# Designing a minibinder against 7,8-dihydroneopterin aldolase

The target is 7,8-dihydroneopterin aldolase from Microbacteriaceae.

Target sequence: MRDTIRLVGVRARGHHGVFDHERADGQDFVVDVAVEVDATAASDSDDLAETVHYGVLAEQVVAEIERDPVDLIETLAERIAAAVLTHRAALATEVTVHKPQAPITVPFTDVSITIRRESPVPTDDPTTDDESEPLEEEE

Starting binder sequence: SVAYLIKYLRSEMERYVEEGMDPEDIAYRLEIDLKVLDKINIEDYPEDKELYEEVKKLLEEKLKELQ

Backbone model:
Amino acid sequence: MRDTIRLVGVRARGHHGVFDHERADGQDFVVDVAVEVDATAASDSDDLAETVHYGVLAEQVVAEIERDPVDLIETLAERIAAAVLTHRAALATEVTVHKPQAPITVPFTDVSITIRRESPVPTDDPTTDDESEPLEEEE
Amino acid sequence: SVAYLIKYLRSEMERYVEEGMDPEDIAYRLEIDLKVLDKINIEDYPEDKELYEEVKKLLEEKLKELQ
């Protein structure tokens, strides 16, 4: 069972885009993040290790918007999702990057990309394969 | 009170060091965490000032080790 922490409308200036004026001048980007945490673990323990602090999350998102320009908002969304998943308690995240000032030639309100990424489950031992009885008996 | 945030940052630093995160990624995260601390107006939270200075120094020292 999972609870969701939502951080909506984080705004910062970034220089992402393919056009020279985007790189030189920058523009505002707006990011929404949803983070899934284990509801049972967090609520039962009141433990800092079992949650994601939304203030730290917000600063992390601002830092990702402000750094290292990329061409596509898809790439920025991937980078943000990866950063969110560095939090111990983050099981999955949904990231939306809005680019309301995109240089589009027709009238519009907004353009965005939404992605979802999950924290890797340890893959050494698939959990779906129950063990039948040990087979050393055999005969 | 900002003690919860300060303790969160200490706990997270301990975790990503213990779990063997790439040193370059640790340094990047520590820079973000220090910006979070720098945005706290600690004069508004005098009860937390000692913890704040202790944790800020801890993060700064770890970042310097990685550079």

All structures and binding effects described here are computed predictions, not measurements.

## The binder's first and second helices

Problem: The starting design has no reliably modelled position on the target, so its contacts are unknown. What happens with K7V/L9Q/R15S, which removes two positive charges and a leucine from helix 1?

Solution: Predicted binding is reduced, and the start remains the incumbent, the best design so far. The variant cannot be placed reliably either, so contacts offer no explanation.

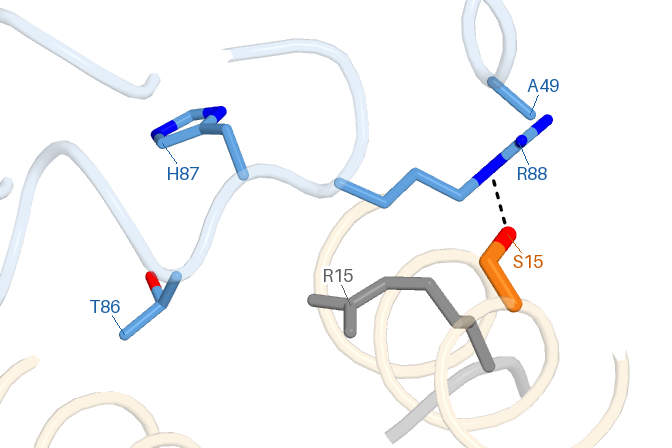
R15S is shown with target Thr86, His87 and Arg88, with the old side chain gray, the new one orange and target residues blue. These views use one predicted model apiece and draw its polar contacts as dashes; the text counts only contacts that most of the models share.

Problem: Binder Arg29, on helix 2, has no known partner. What does the shorter, mostly neutral side chain of R29H do?

Solution: The design scores below the incumbent. Its placement is still uncertain, leaving the cause open.

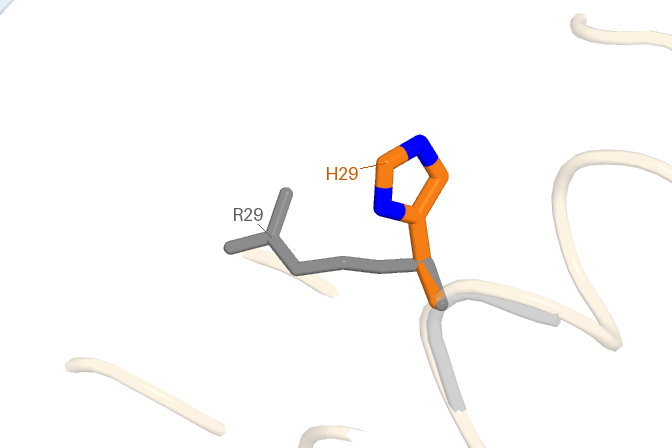
R29H is shown with the old binder laid onto the new pose and no target residue close enough to draw.

Problem: Y8V trades an aromatic ring on helix 1, its contacts also unknown, for a small branched side chain. How does the binder respond?

Solution: It underperforms in silico. The tyrosine may be useful, but there is no dependable interface to show how.

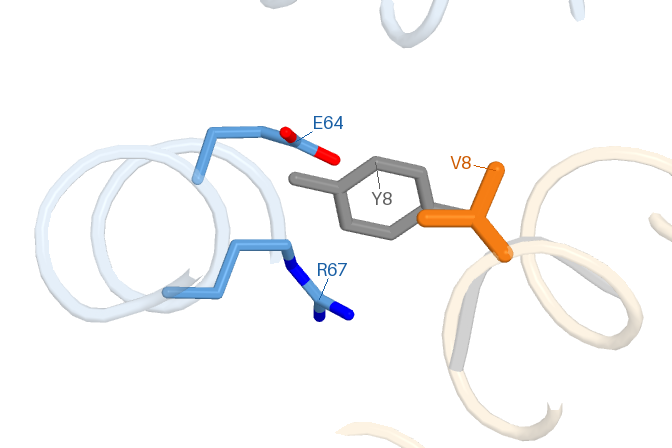
Y8V is shown with target Glu64 and Arg67, the old binder laid onto the new pose.

Problem: What about the same exchange one helical turn earlier, Y4V?

Solution: This too is expected to reduce affinity. No trustworthy contacts emerge, though valine's modest tendency to form helices could matter at both positions.

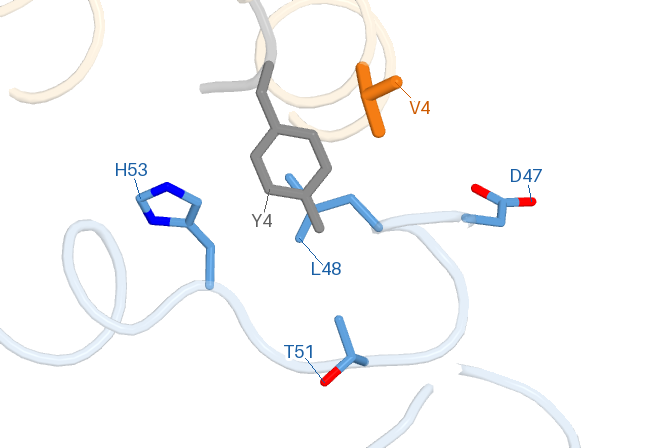
Y4V is shown with target Leu48, Thr51 and His53.

Problem: Next door, L5Q turns a hydrophobic side chain polar. Does it matter?

Solution: Predicted binding is essentially unchanged, and the binder keeps Leu5. With its placement unresolved, this says little about the position.

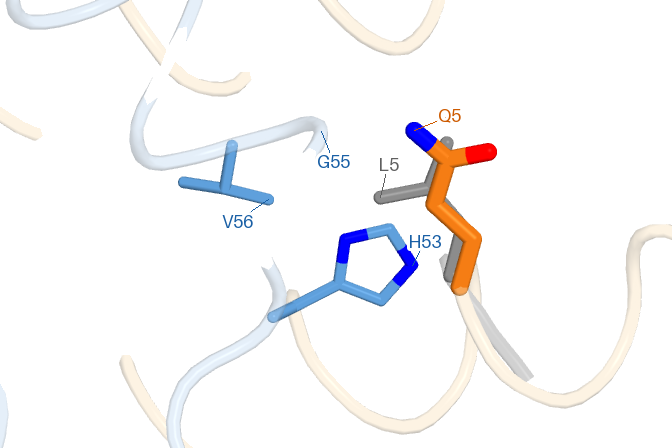
L5Q is shown with target His53, Gly55 and Val56.

Problem: Binder Val36, on helix 2, has no established contacts. What follows when V36I adds one carbon?

Solution: Predicted binding is improved, and this design becomes the incumbent. The binder now takes a well-defined position, with Ile36 resting against target Val56 and Glu59. The longer side chain probably reaches their nonpolar surfaces more fully.

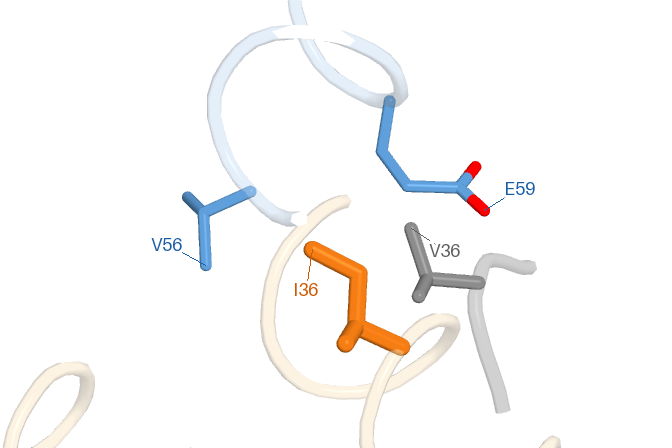
V36I is shown with target Val56 and Glu59.

## Target Thr86 to Arg88, and the patch around Arg67

Problem: Binder Glu12 grazes target His87 and Arg88. Binder Arg15 hydrogen-bonds to the backbone of target Thr86 and lies against Arg88, while binder Arg29 touches and hydrogen-bonds to target Ala83 and Thr86. What does E12L/R15V/R29H do?

Solution: It is predicted to diminish binding sharply. The binder loses its defined placement, perhaps because the arginines' hydrogen bonds are gone, but no single replacement can be blamed.

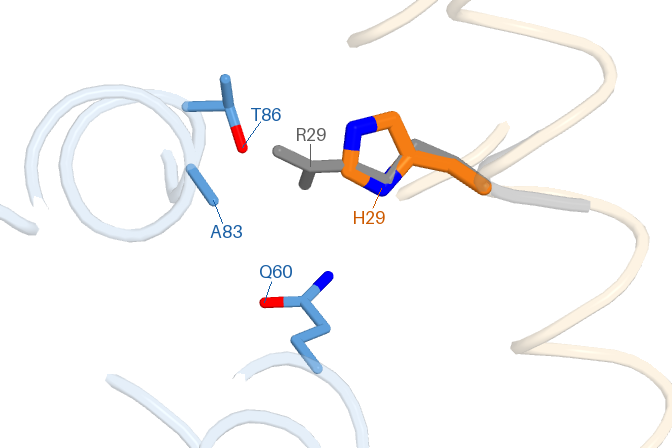
R29H is shown with target Gln60, Ala83 and Thr86, the variant laid onto the earlier design's pose.

Problem: What about R15V alone, which removes both the bond to target Thr86 and a positive charge beside target Arg88?

Solution: The design scores about level with the incumbent and is not kept. Val15 still touches target Arg88, and binder Arg29 and Ile32 gain contact with target Gln60. Relief from repulsion may offset the lost bond. The previous setback therefore seems to involve at least one of the other two replacements.

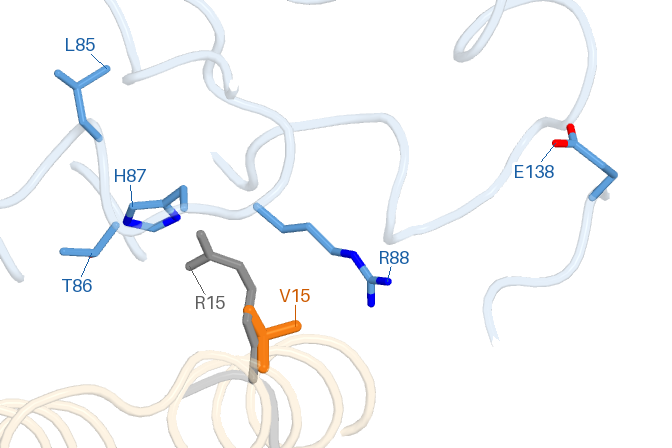
R15V is shown with target Leu85, Thr86, His87 and Arg88.

Problem: On helix 2, binder Tyr28 leans on target Arg67 and hydrogen-bonds to it and to the backbone of Ala63. What happens when Y28F removes the hydroxyl?

Solution: The replacement is expected to enhance affinity greatly, and it is carried forward. Phe28 lies against target Ala63, Glu64 and Arg67, while binder Arg29 and Ile32 reach target Gln60. The hydroxyl's bonds may not have repaid the cost of shedding water, and the plain ring may settle more freely.

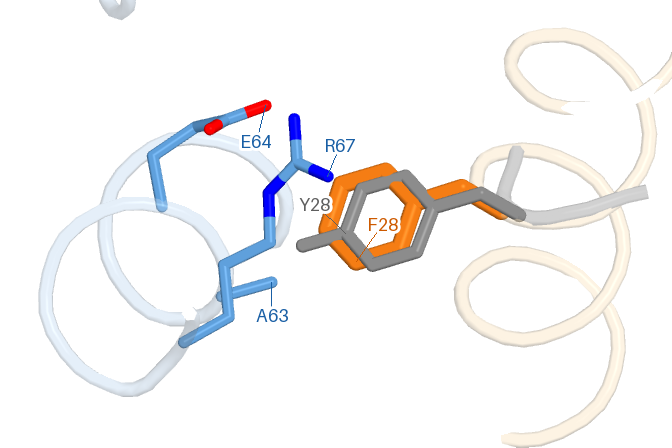
Y28F is shown with target Ala63, Glu64 and Arg67.

Problem: On helix 1, binder Ser11 has no steady partner, Glu12 only brushes target Thr86 to Arg88, and Arg15 still bonds to target Thr86 beside the like-charged Arg88. How does S11D/E12Q/R15V fare?

Solution: It outperforms the incumbent in silico, and all three replacements stay. Asp11 forms a salt bridge with target Arg88, Gln12 hydrogen-bonds to target Thr86 and touches His87, and Val15 meets target Thr86 and Arg88. Binder Tyr16 and Glu18 also join the interface, although Phe28 and Arg29 shed some contacts. Helix 1 plausibly complements this positively charged loop better, but the credit cannot be divided here.

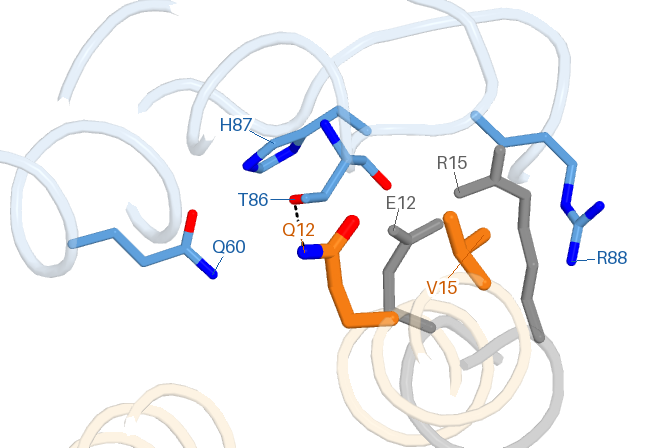
R15V and E12Q are shown with target Gln60, Thr86, His87 and Arg88.

## Helix 2 and target Val56 to Arg67

Problem: Binder Phe28 now rests on target Arg67 alone. What if F28D offers that arginine a negative charge?

Solution: Predicted binding is greatly reduced, and no reliable arrangement remains. This site apparently favors a broad nonpolar ring over a short carboxylate that is costly to remove from water.

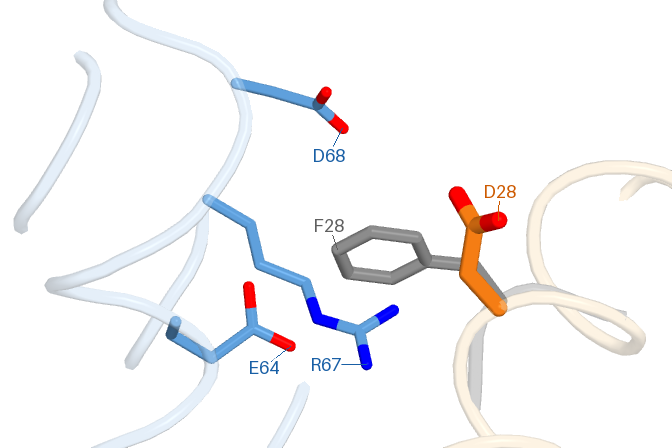
F28D is shown with target Glu64, Arg67 and Asp68, the variant laid onto the earlier design's pose.

Problem: Binder Leu5 touches target His53. Binder Arg29 forms a salt bridge with target Glu64 and contacts Ala83 and Thr86, while binder Ile36 sits on target Val56 and Glu59. What comes of L5I/R29Y/I36V?

Solution: The design scores far below the incumbent and can no longer be placed with confidence. Losing the salt bridge and shortening residue 36 are both plausible causes, which this design cannot separate.

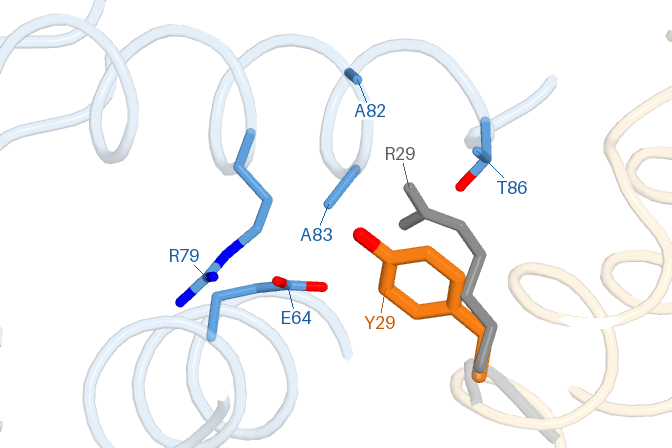
R29Y is shown with target Glu64, Ala83 and Thr86, the variant laid onto the earlier design's pose.

Problem: R29Q keeps a polar side chain but removes the charge that pairs with target Glu64. What is the effect?

Solution: It is expected to reduce affinity. Gln29 hydrogen-bonds to target Gln60 in place of arginine's contacts, and helix 1 rearranges, with binder Asp11 parting from target Arg88 and binder Val15 from target Thr86. Arginine's length and charge together probably help it span the two target helices.

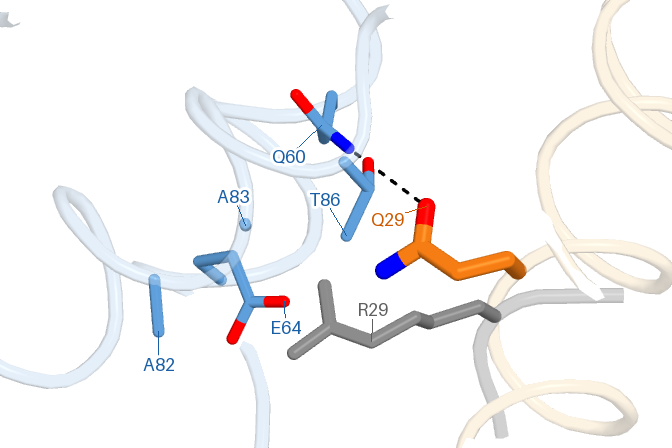
R29Q is shown with target Gln60, Glu64, Ala83 and Thr86.

## Around target His87 and Val56

Problem: Binder Gln12 hydrogen-bonds to target Thr86 and lies against His87. What does Q12E, a return to the similarly shaped acid, do?

Solution: It underperforms in silico by a wide margin. Glu12 only skims target His87, and binder Asp11, Val15 and Tyr16 lose contacts too. Glutamine's amide can donate a hydrogen bond and is easier to bury than a carboxylate, which suggests that E12Q mattered in the earlier triple replacement.

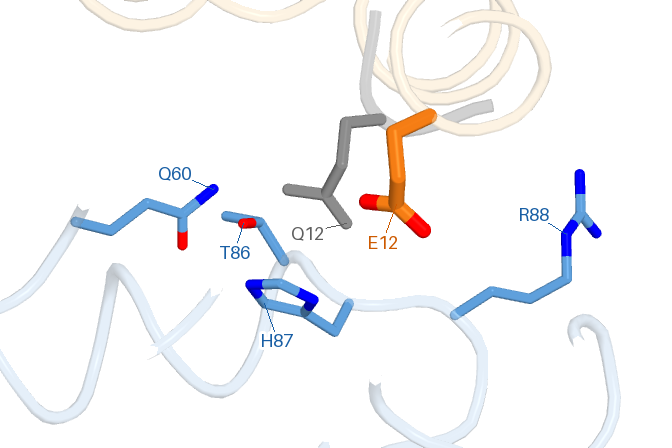
Q12E is shown with target Gln60, Thr86, His87 and Arg88.

Problem: Binder Ile36 contacts target Val56 and Glu59. With the rest of the interface now altered, how does I36V fare alone?

Solution: Predicted binding is reduced steeply. Val36 keeps target Glu59 but misses Val56, and contacts shift as far away as target Arg88. One carbon's reach seems to help seat the whole binder, and could by itself account for the result of L5I/R29Y/I36V.

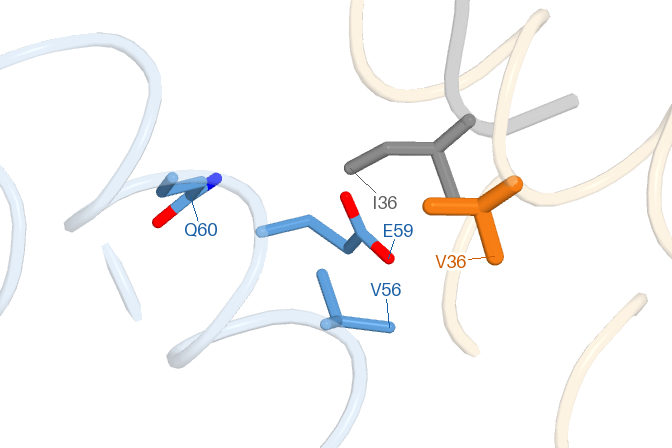
I36V is shown with target Val56, Glu59 and Gln60.

Problem: Binder Asp11 forms a salt bridge with target Arg88. What happens when D11S restores the serine?

Solution: Predicted binding is about unchanged, so the incumbent keeps Asp11. Ser11 hardly reaches target Arg88, but binder Glu14 now forms a salt bridge with it. Neighboring acids can apparently substitute for one another.

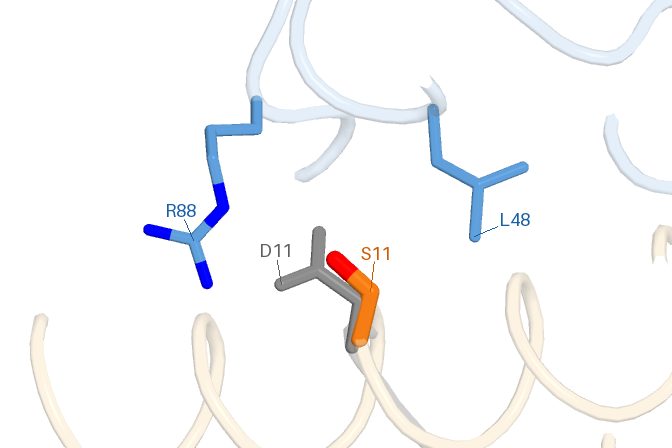
D11S is shown with target Leu48 and Arg88.

Problem: Binder Tyr8 nestles among target Leu48, Val52, His53, Val56 and His87, hydrogen-bonding to His87 and the backbone of His53. What does the larger ring of Y8W do?

Solution: It is predicted to diminish binding severely, and the binder's position becomes uncertain. Tryptophan probably fits this pocket poorly and cannot reproduce tyrosine's hydrogen bonds. The earlier Y8V result is also consistent with a preference for tyrosine.

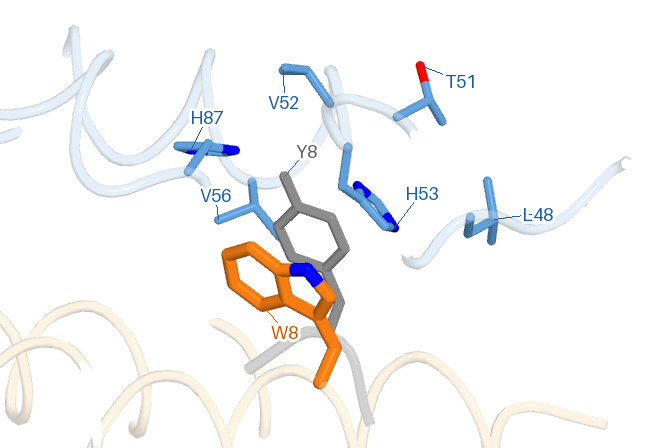
Y8W is shown with target Leu48, Val52, His53, Val56 and His87.

## Around target Gln60 to Glu64

Problem: Binder Arg29 links target Glu64 with Ala83 and Thr86. How does the rigid ring of R29P fare in its place?

Solution: The design scores far below the incumbent. Pro29 finds no lasting partner, and binder Asp11, Gln12 and Val15 lose contacts. Besides lacking arginine's reach and charge, proline has no backbone NH and may distort helix 2.

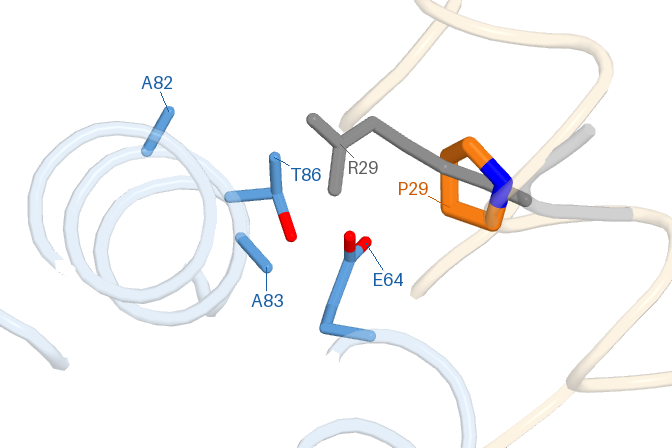
R29P is shown with target Glu64, Ala82, Ala83 and Thr86.

Problem: On helix 2, binder Ile32 rests against target Gln60 and Ala63. What follows when I32V trims one carbon?

Solution: The replacement is predicted to boost binding and is kept. Val32 retains both partners, and binder Phe28 regains contact with target Ala63. A smaller side chain may let the neighboring ring settle closer, though the contacts only partly explain the gain.

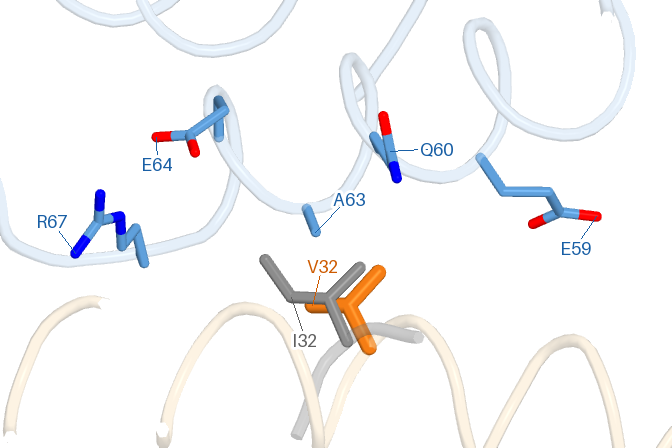
I32V is shown with target Gln60, Ala63, Glu64 and Arg67.

## The whole interface

The best design carries S11D/E12Q/R15V/Y28F/I32V/V36I. It far outperforms the start in silico and has a confidently modelled interface.

Final binder sequence: SVAYLIKYLRDQMEVYVEEGMDPEDIAFRLEVDLKILDKINIEDYPEDKELYEEVKKLLEEKLKELQ

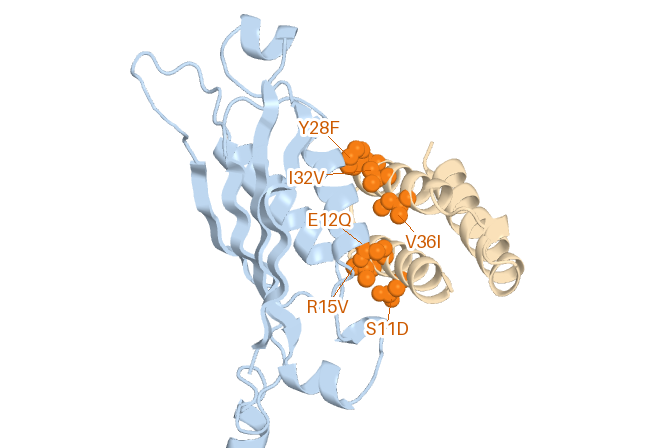
The final complex is shown with the target pale blue, the binder pale orange and side chains that differ from the start as orange spheres.

On helix 1, the predictions favor tyrosine at binder position 8, in the pocket between target His53 and His87, and neutral glutamine at 12, bonding to target Thr86. Binder Tyr4, Leu5 and Leu9 pack around that pocket. Target Arg88 pairs with nearby acids, although the one at binder position 11 appears dispensable, and valine at 15 is tolerated without a clear benefit of its own.

On helix 2, they favor phenylalanine at 28 against target Ala63 and Arg67, and arginine at 29 reaching target Glu64 and Thr86. Hydrophobic size is specific to each site: valine suits position 32, whereas 36 needs isoleucine to reach target Val56.

The predictions argue against an acid at binder position 12 or 28, valine at 4, 8 or 36, tryptophan at 8, and giving up Arg29, especially for proline.